# Reshaping a minibinder against a PKD domain-containing protein

The starting design is a 91-residue helical minibinder that rests its first two helices against the strands and loops of its target, a PKD domain-containing protein from Bacteroidota. The target sequence may represent just one domain of that protein.

Target: MALLVILVSENSCLYRQFPIPDFEIQDDITAPGLITLINKSENYEYIYYDIQFRGDDGGLVEYDNAPDEQEHVFTEHGYYEITITAENEGHLQSCSKYYHFE

Starting design: DKNELAKKITELFKKDLPNVDPEIRKKLQRKAIRFGAKQMDKDPSISLEKLASIAEEFLSELKSDPELLAEAAPYLEVAKNIFKRAVKEVQ

Folding the sequences together gives this model.
Amino acid sequence: MALLVILVSENSCLYRQFPIPDFEIQDDITAPGLITLINKSENYEYIYYDIQFRGDDGGLVEYDNAPDEQEHVFTEHGYYEITITAENEGHLQSCSKYYHFE
Amino acid sequence: DKNELAKKITELFKKDLPNVDPEIRKKLQRKAIRFGAKQMDKDPSISLEKLASIAEEFLSELKSDPELLAEAAPYLEVAKNIFKRAVKEVQ
């Protein structure tokens, strides 16, 4: 009985341990190339962003342990893939959005 | 996979540094998890033949962080060894 309860509790905790990554990208037409990444994640202890330029493998910008509002300035026009990763007790989940800097 | 490595890293930090301030331990864990994720993006299985040099690269990254040097200097070598062991155990 006690062992079964422990195993069931551990399975239930597994679902509660997964973070839910989410973010918004805000830009301002009056400040071209400036964006703000707004963390909307839930059930996490820390987040980080990766911003990958889609035209070249070497164009990666990282924001580790980022605040709820993270500013970024693009220097090259093009397409970017922006990925947030949320971490909770060793569990990682990510989601991505594309951004076009015209 | 990145999740298996992150789970092993977390487990080993709790096991090997149980009496360290949880904030310091978590900072080291986050750095190890992030570094491991970046290494797996380059090579999904992380080469065991190059593990020693990869682990030294991780240690160098830790030493380049002035906040970690101020708060966690005695634990940086342990963090490197935990990372190395975590990689071996998930392979």

Every structure and every effect on binding described here is computed, and none is measured.

The first helix lies along the target's E89 to L92. Binder N3 hydrogen-bonds to the backbone of L92, A6 touches G90 and L92, K7 leans on H91, T10 meets E89, and K14 forms a salt bridge with E89. On the second helix, K26 pairs with the target's E45, R30 rests on Y46, and I33 sits against E87 and L92. Binder R34 lies on the target's Y48 and bridges to D50 and E62, while K38 also pairs with E62.

Each mutant carries replacements in the binder and is compared with the parent sequence, meaning the best design up to that point.

## A6→G + K7→I

What happens when A6, which touches the target's G90 and L92, becomes glycine, and K7, which leans on H91, becomes isoleucine?

The predicted effect is positive, and this mutant becomes the parent sequence. I7 keeps the contact with H91, G6 only grazes G90, and binder K26 loses its salt bridge to E45. Isoleucine may offer the histidine ring a firmer nonpolar surface than flexible lysine does, but the two replacements cannot be credited separately.

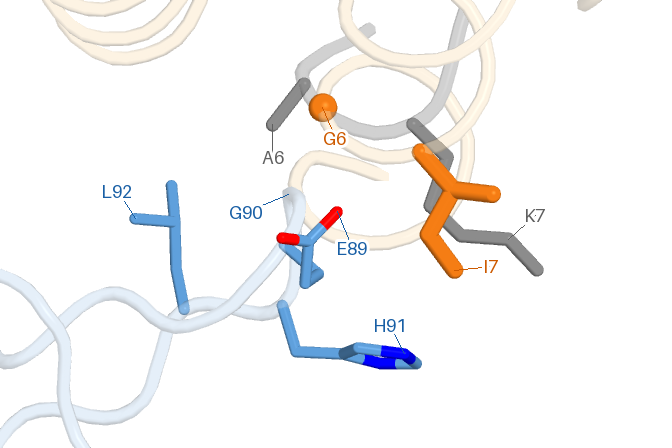
K7→I + A6→G near target E89, G90, H91 and L92, with old side chains in gray, new ones in orange and target residues in blue. Here and below, any dashes link polar atoms that lie close in one sampled model; the text goes by what most predictions agree on, which may be fewer bonds.

## K38→F

K38, on the second helix, forms a salt bridge with the target's E62. How does phenylalanine fare in its place?

It is expected to hurt, so lysine stays. The mutant cannot be placed reliably on the target, which leaves its contacts unknown. A plausible reason is that an aromatic ring offers a carboxylate neither a positive charge nor a conventional hydrogen bond.

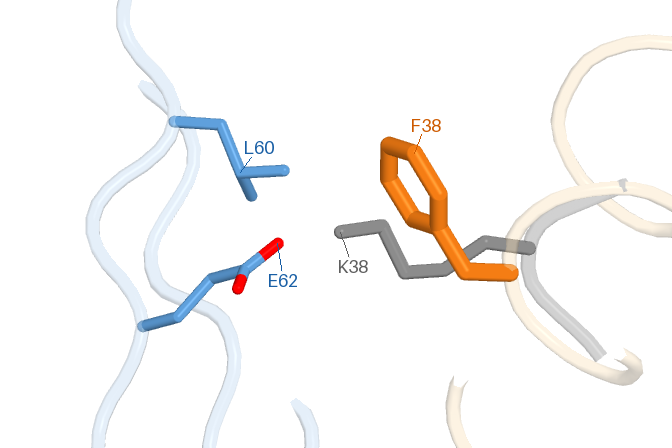
K38→F beside target L60 and E62.

## G6→V + R30→M

G6 grazes the target's G90, and R30 rests on Y46. What follows from putting valine and methionine at these positions?

The pair is predicted to destabilize the complex and is dropped. No dependable binding geometry emerges. Valine could crowd the target's loop, or methionine could lack a polar tip that is useful near Y46. Either or both may be responsible.

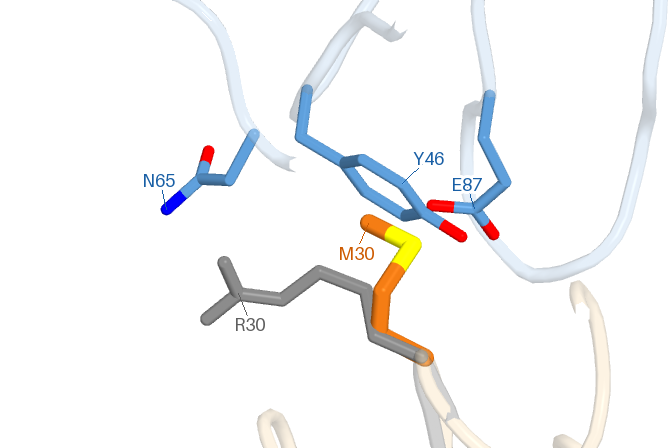
R30→M near target Y46, N65 and E87, with the mutant superimposed on the parent's pose.

## T10→I + R30→K

What if T10, against the target's E89, becomes isoleucine while R30, against Y46, becomes lysine?

The predicted effect is about neutral, and the parent sequence is retained. I10 still meets E89, and K30 lies on Y46 with an added backbone hydrogen bond. Binder K38 gains contact with Y48 and a salt bridge to D50, while the bridges from K14 to E89 and from R34 to D50 disappear. These gains and losses may roughly cancel.

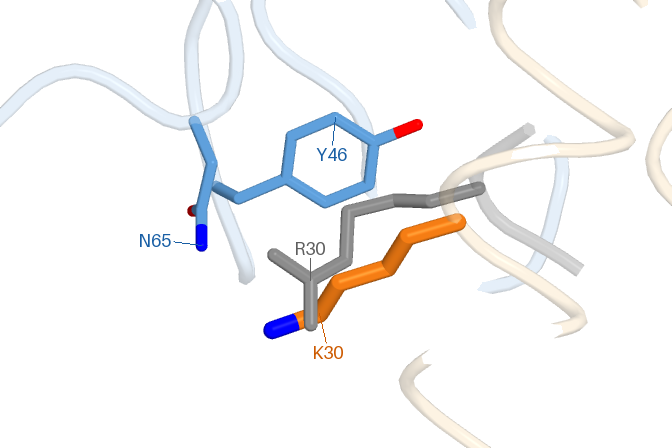
R30→K beside target Y46 and N65.

## G6→P

G6 sits in the first helix, just within reach of the target's G90. What does proline do here?

The predicted effect is negative, and glycine remains. The mutant's position on the target is uncertain. Proline lacks the backbone NH that helical hydrogen bonding needs, so it may distort the stretch that presents N3 and I7.

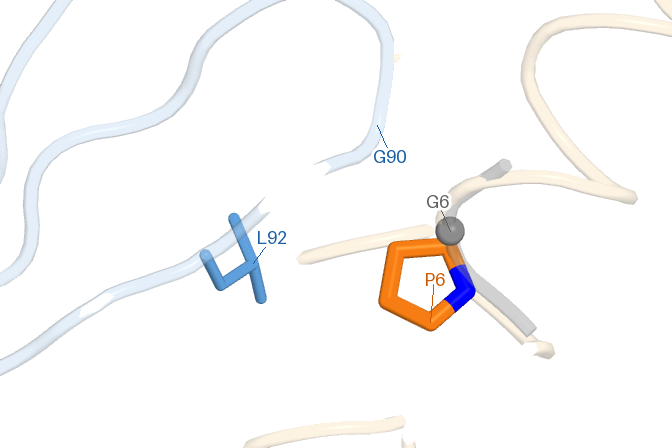
G6→P near target G90 and L92.

## R30→V + K31→E

R30 lies on the target's Y46, and its neighbor K31 brushes D64. How does the complex respond to valine and glutamate, respectively?

This mutant is expected to hurt a great deal and is set aside. It has no trustworthy pose. Glutamate would bring a negative charge toward D64, and short, branched valine may cover Y46 poorly while favoring a helix less than arginine does. Their separate costs are unknown.

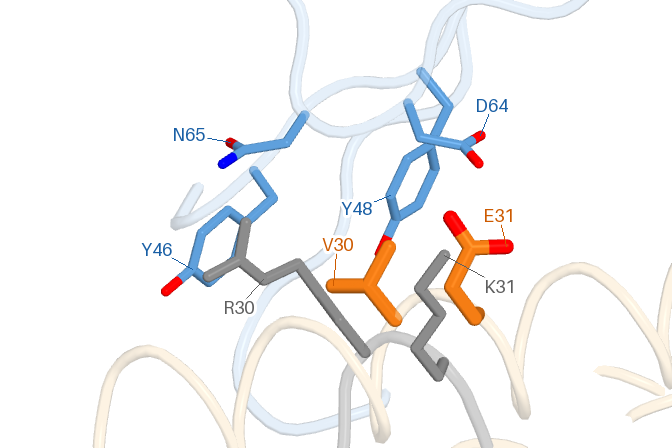
R30→V + K31→E near target Y46, Y48, D64 and N65.

## N3→V + I33→V + A37→G

N3 hydrogen-bonds to the backbone of the target's L92, I33 sits against L92, and A37 lightly touches Y48 and L92. What comes of valine at the first two positions and glycine at the third?

Together they are predicted to destabilize the complex strongly, and none is kept. The binder's placement becomes unreliable. All three surround L92, so the likely cost is a lost hydrogen bond combined with thinner nonpolar cover, in unknown proportions.

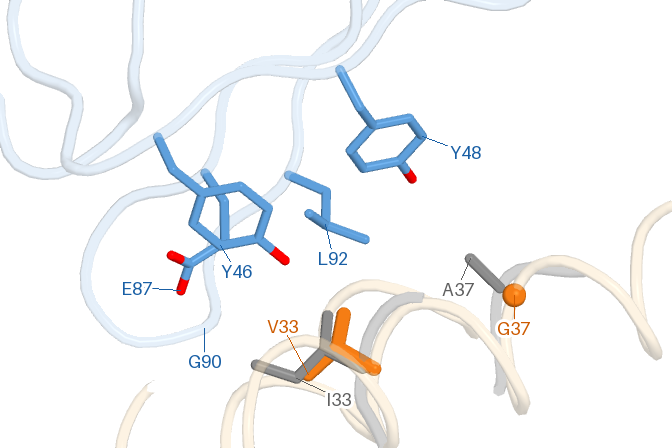
I33→V + A37→G near target Y46, Y48, E87, G90 and L92, overlaid on the parent's pose.

## N3→F

What happens when N3, with its hydrogen bond to the target's L92 backbone, is replaced by phenylalanine alone?

The predicted effect is strongly negative, so asparagine stays. Again there is no credible pose to inspect. Asparagine's small amide can satisfy an exposed backbone group, whereas phenylalanine's side chain cannot and may also be too bulky for the site.

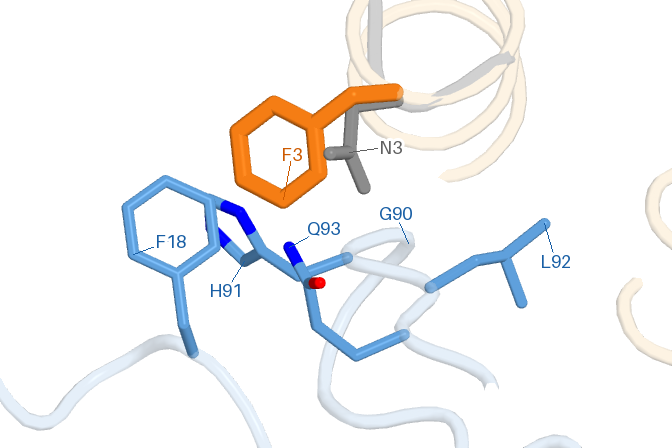
N3→F near target F18, G90, H91, L92 and Q93, shown on the parent's pose.

## K38→Q

K38 pairs with the target's E62 through its charge. What difference does glutamine make?

Little change in binding is expected, and the parent sequence keeps lysine. Q38 hydrogen-bonds to E62, while binder R34 loses its bridge to D50. Set beside phenylalanine, this suggests that a polar partner for E62 matters more than a full charge.

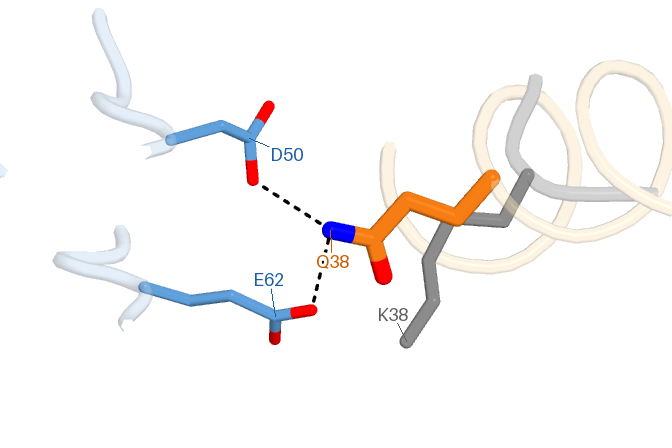
K38→Q beside target D50 and E62.

## R30→Q

R30 rests against the target's Y46. How does glutamine compare?

It is expected to help greatly, and this mutant becomes the parent sequence. Q30 still lies on Y46, and the salt bridge to the target's D50 passes from binder R34 to K38. These modest shifts do not explain so large a gain. A shorter, neutral but polar side chain may simply fit better among the binder's many nearby positive charges.

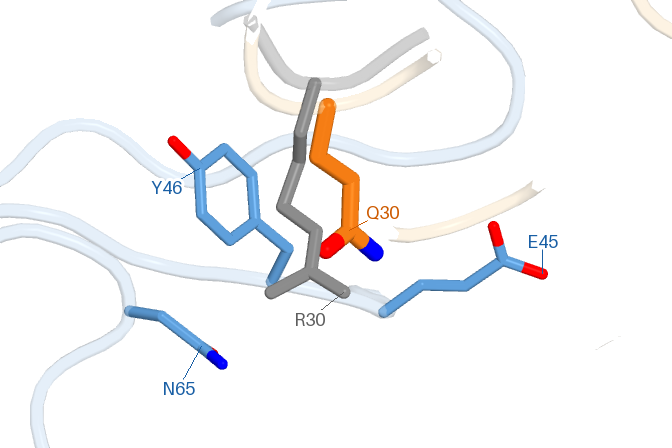
R30→Q near target E45, Y46 and N65.

## T10→K + I33→N + R34→H

T10 meets the target's E89, and I33 sits against E87 and L92. R34 now lies along Y48 and D64 and forms salt bridges with E62 and D64. What do lysine, asparagine and histidine do in their respective places?

A large destabilization of the complex is predicted, and the mutant is discarded. Its docking is too uncertain to read. Asparagine would put a polar group against L92, histidine lacks arginine's reach and dependable charge, and lysine adds length and charge beside E89. This mutant cannot separate those effects.

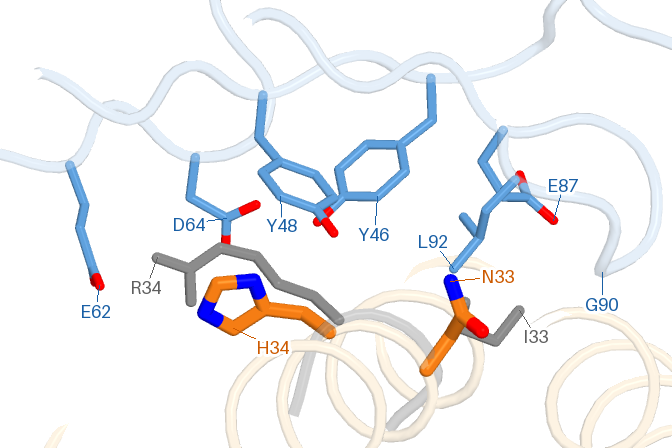
R34→H + I33→N near target Y46, Y48, E62, D64, E87, G90 and L92, laid over the parent's pose.

## T10→K

What does lysine do by itself in place of T10, which touches the target's E89?

It is expected to hurt badly, so threonine remains. K10 keeps contact with E89 and gains a salt bridge to E45, but binder K14 loses its bridge to E89. That bridge also vanishes in the neutral T10→I + R30→K mutant, so its loss is probably not the whole reason. The position may prefer a compact, uncharged side chain, even with acidic groups nearby.

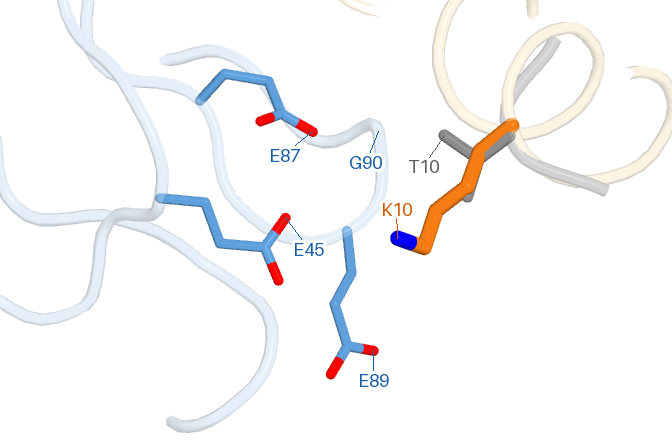
T10→K among target E45, E87, E89 and G90.

## K38→M

In the current parent sequence, K38 bridges to both D50 and E62 on the target. What is the effect of methionine?

The predicted effect is negative, and lysine is kept. M38 lies against E62, but both salt bridges are gone. Methionine is about as long as lysine, which points to the missing polar tip as the cause, consistent with the phenylalanine and glutamine mutants.

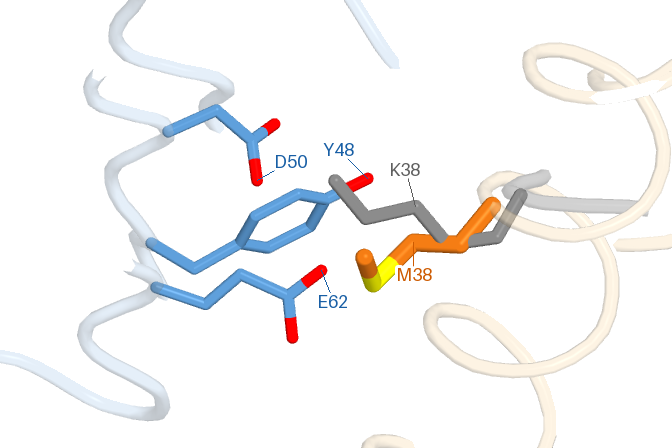
K38→M near target Y48, D50 and E62.

## Q30→H

Q30 lies on the target's Y46. What changes with histidine?

Histidine is predicted to stabilize the complex and enters the parent sequence. H30 touches both Y46 and Y48 and hydrogen-bonds to D64 and E87. Binder I33 gains contact with G90, while K38 gives up its bridge to D50. The imidazole probably suits this spot because it offers a flat surface to the tyrosines and polar nitrogens to the carboxylates.

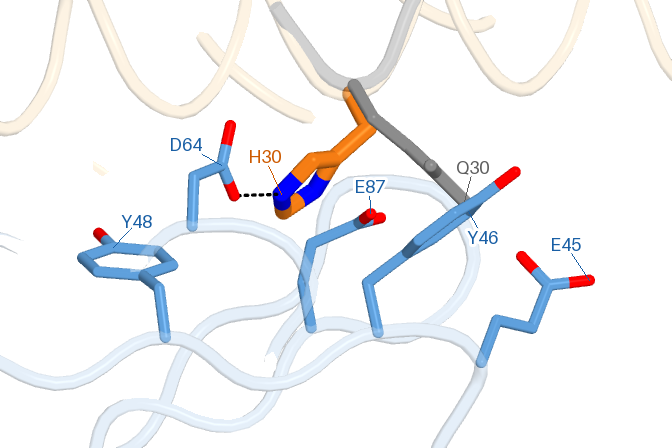
Q30→H among target E45, Y46, Y48, D64 and E87.

## D1→S + T10→V + E49→D

T10 touches the target's E89 and now also hydrogen-bonds to the backbone of G90. Neither D1, at the binder's tip, nor E49, in its third helix, has a steady target contact. How do serine at 1, valine at 10 and aspartate at 49 perform together?

The combination is expected to help, and all three are carried forward. V10 stays against E89 without the hydrogen bond, binder K38 regains its bridge to D50, and S1 and D49 still make no lasting contact. Valine is close to threonine in shape, so shape may count for more than the hydroxyl here, although the distant replacements could also contribute.

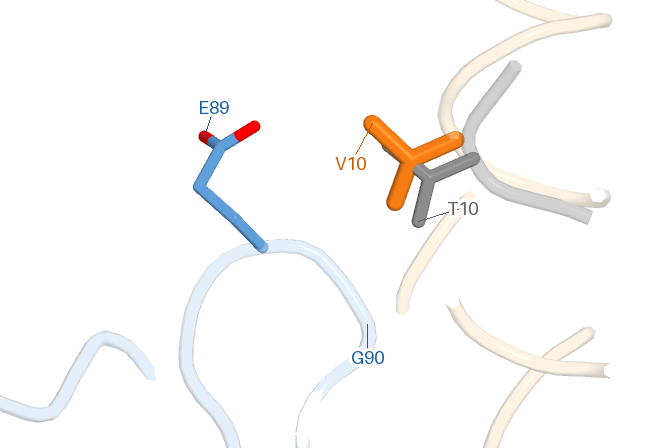
T10→V beside target E89 and G90.

## N3→K + K38→L

N3 hydrogen-bonds to the target's L92 backbone, and K38 bridges to D50 and E62. What results from lysine at 3 and leucine at 38?

The predicted effect is negative and large, so the parent sequence stands. K3 only skims G90, L92 and Q93, and L38 makes faint contact with E62. Polar anchors are lost on both helices. Earlier single replacements suggest that each loss could matter, but their shares here are unknown.

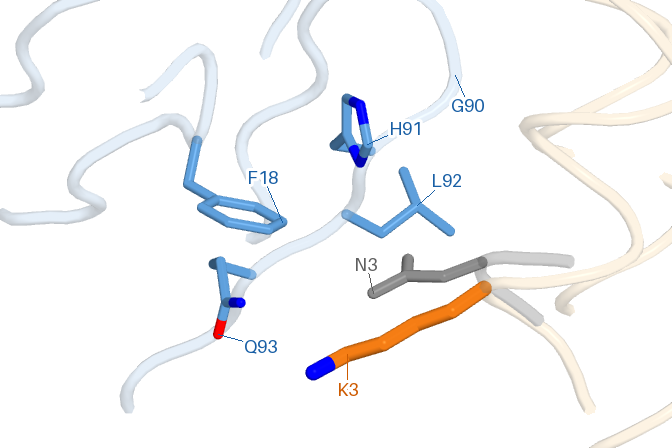
N3→K near target F18, G90, H91, L92 and Q93.

## The resulting design

The best design carries D1→S + A6→G + K7→I + T10→V + R30→H + E49→D. Its interface is modelled with confidence, and it is predicted to bind far better than the starting design.

Final design: SKNELGIKIVELFKKDLPNVDPEIRKKLQHKAIRFGAKQMDKDPSISLDKLASIAEEFLSELKSDPELLAEAAPYLEVAKNIFKRAVKEVQ

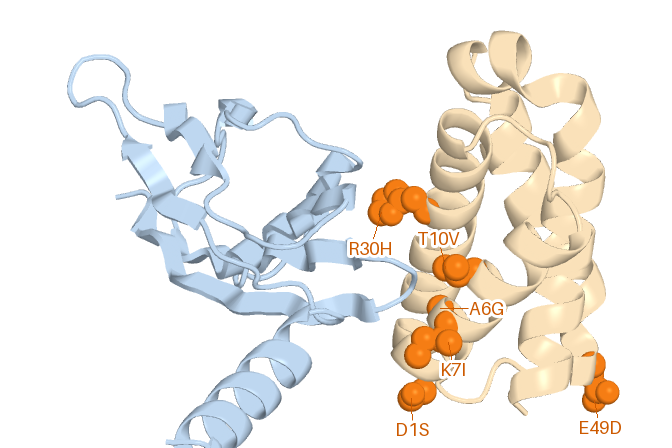
The whole final complex, with the target in pale blue, the binder in pale orange and side chains that differ from the start as orange spheres.

## What this target wants from a binder

Along the target's E89 to L92, the predictions favor a close-fitting first helix. Asparagine at binder position 3 reaches the L92 backbone, compact valine at 10 meets E89, and K14 supplies E89 with a countercharge. Glycine at 6 and isoleucine at 7, against H91, are favored as a pair. Valine at 10 likewise has support only in combination.

On the second helix, position 30 shows the clearest gains, with glutamine preferred to arginine and histidine preferred to both. Its ring serves the target's Y46 and Y48 as well as D64 and E87. Nonpolar I33 covers L92, and long, positive R34 spans Y48, E62 and D64, though neither is tested alone. Position 38 favors a polar tip for E62, from lysine or glutamine. In the final model, binder K26 and K31 also pair with E45 and D64, and K27 makes a backbone hydrogen bond to Y46.

The predictions argue against phenylalanine at 3, proline at 6, lysine at 10 and nonpolar side chains at 38. Combinations that thin the cover over L92 or put an acid beside D64 also fare poorly. Although this target surface is acidic, added positive charge is not favored everywhere, and fit at each position appears to matter as much as charge.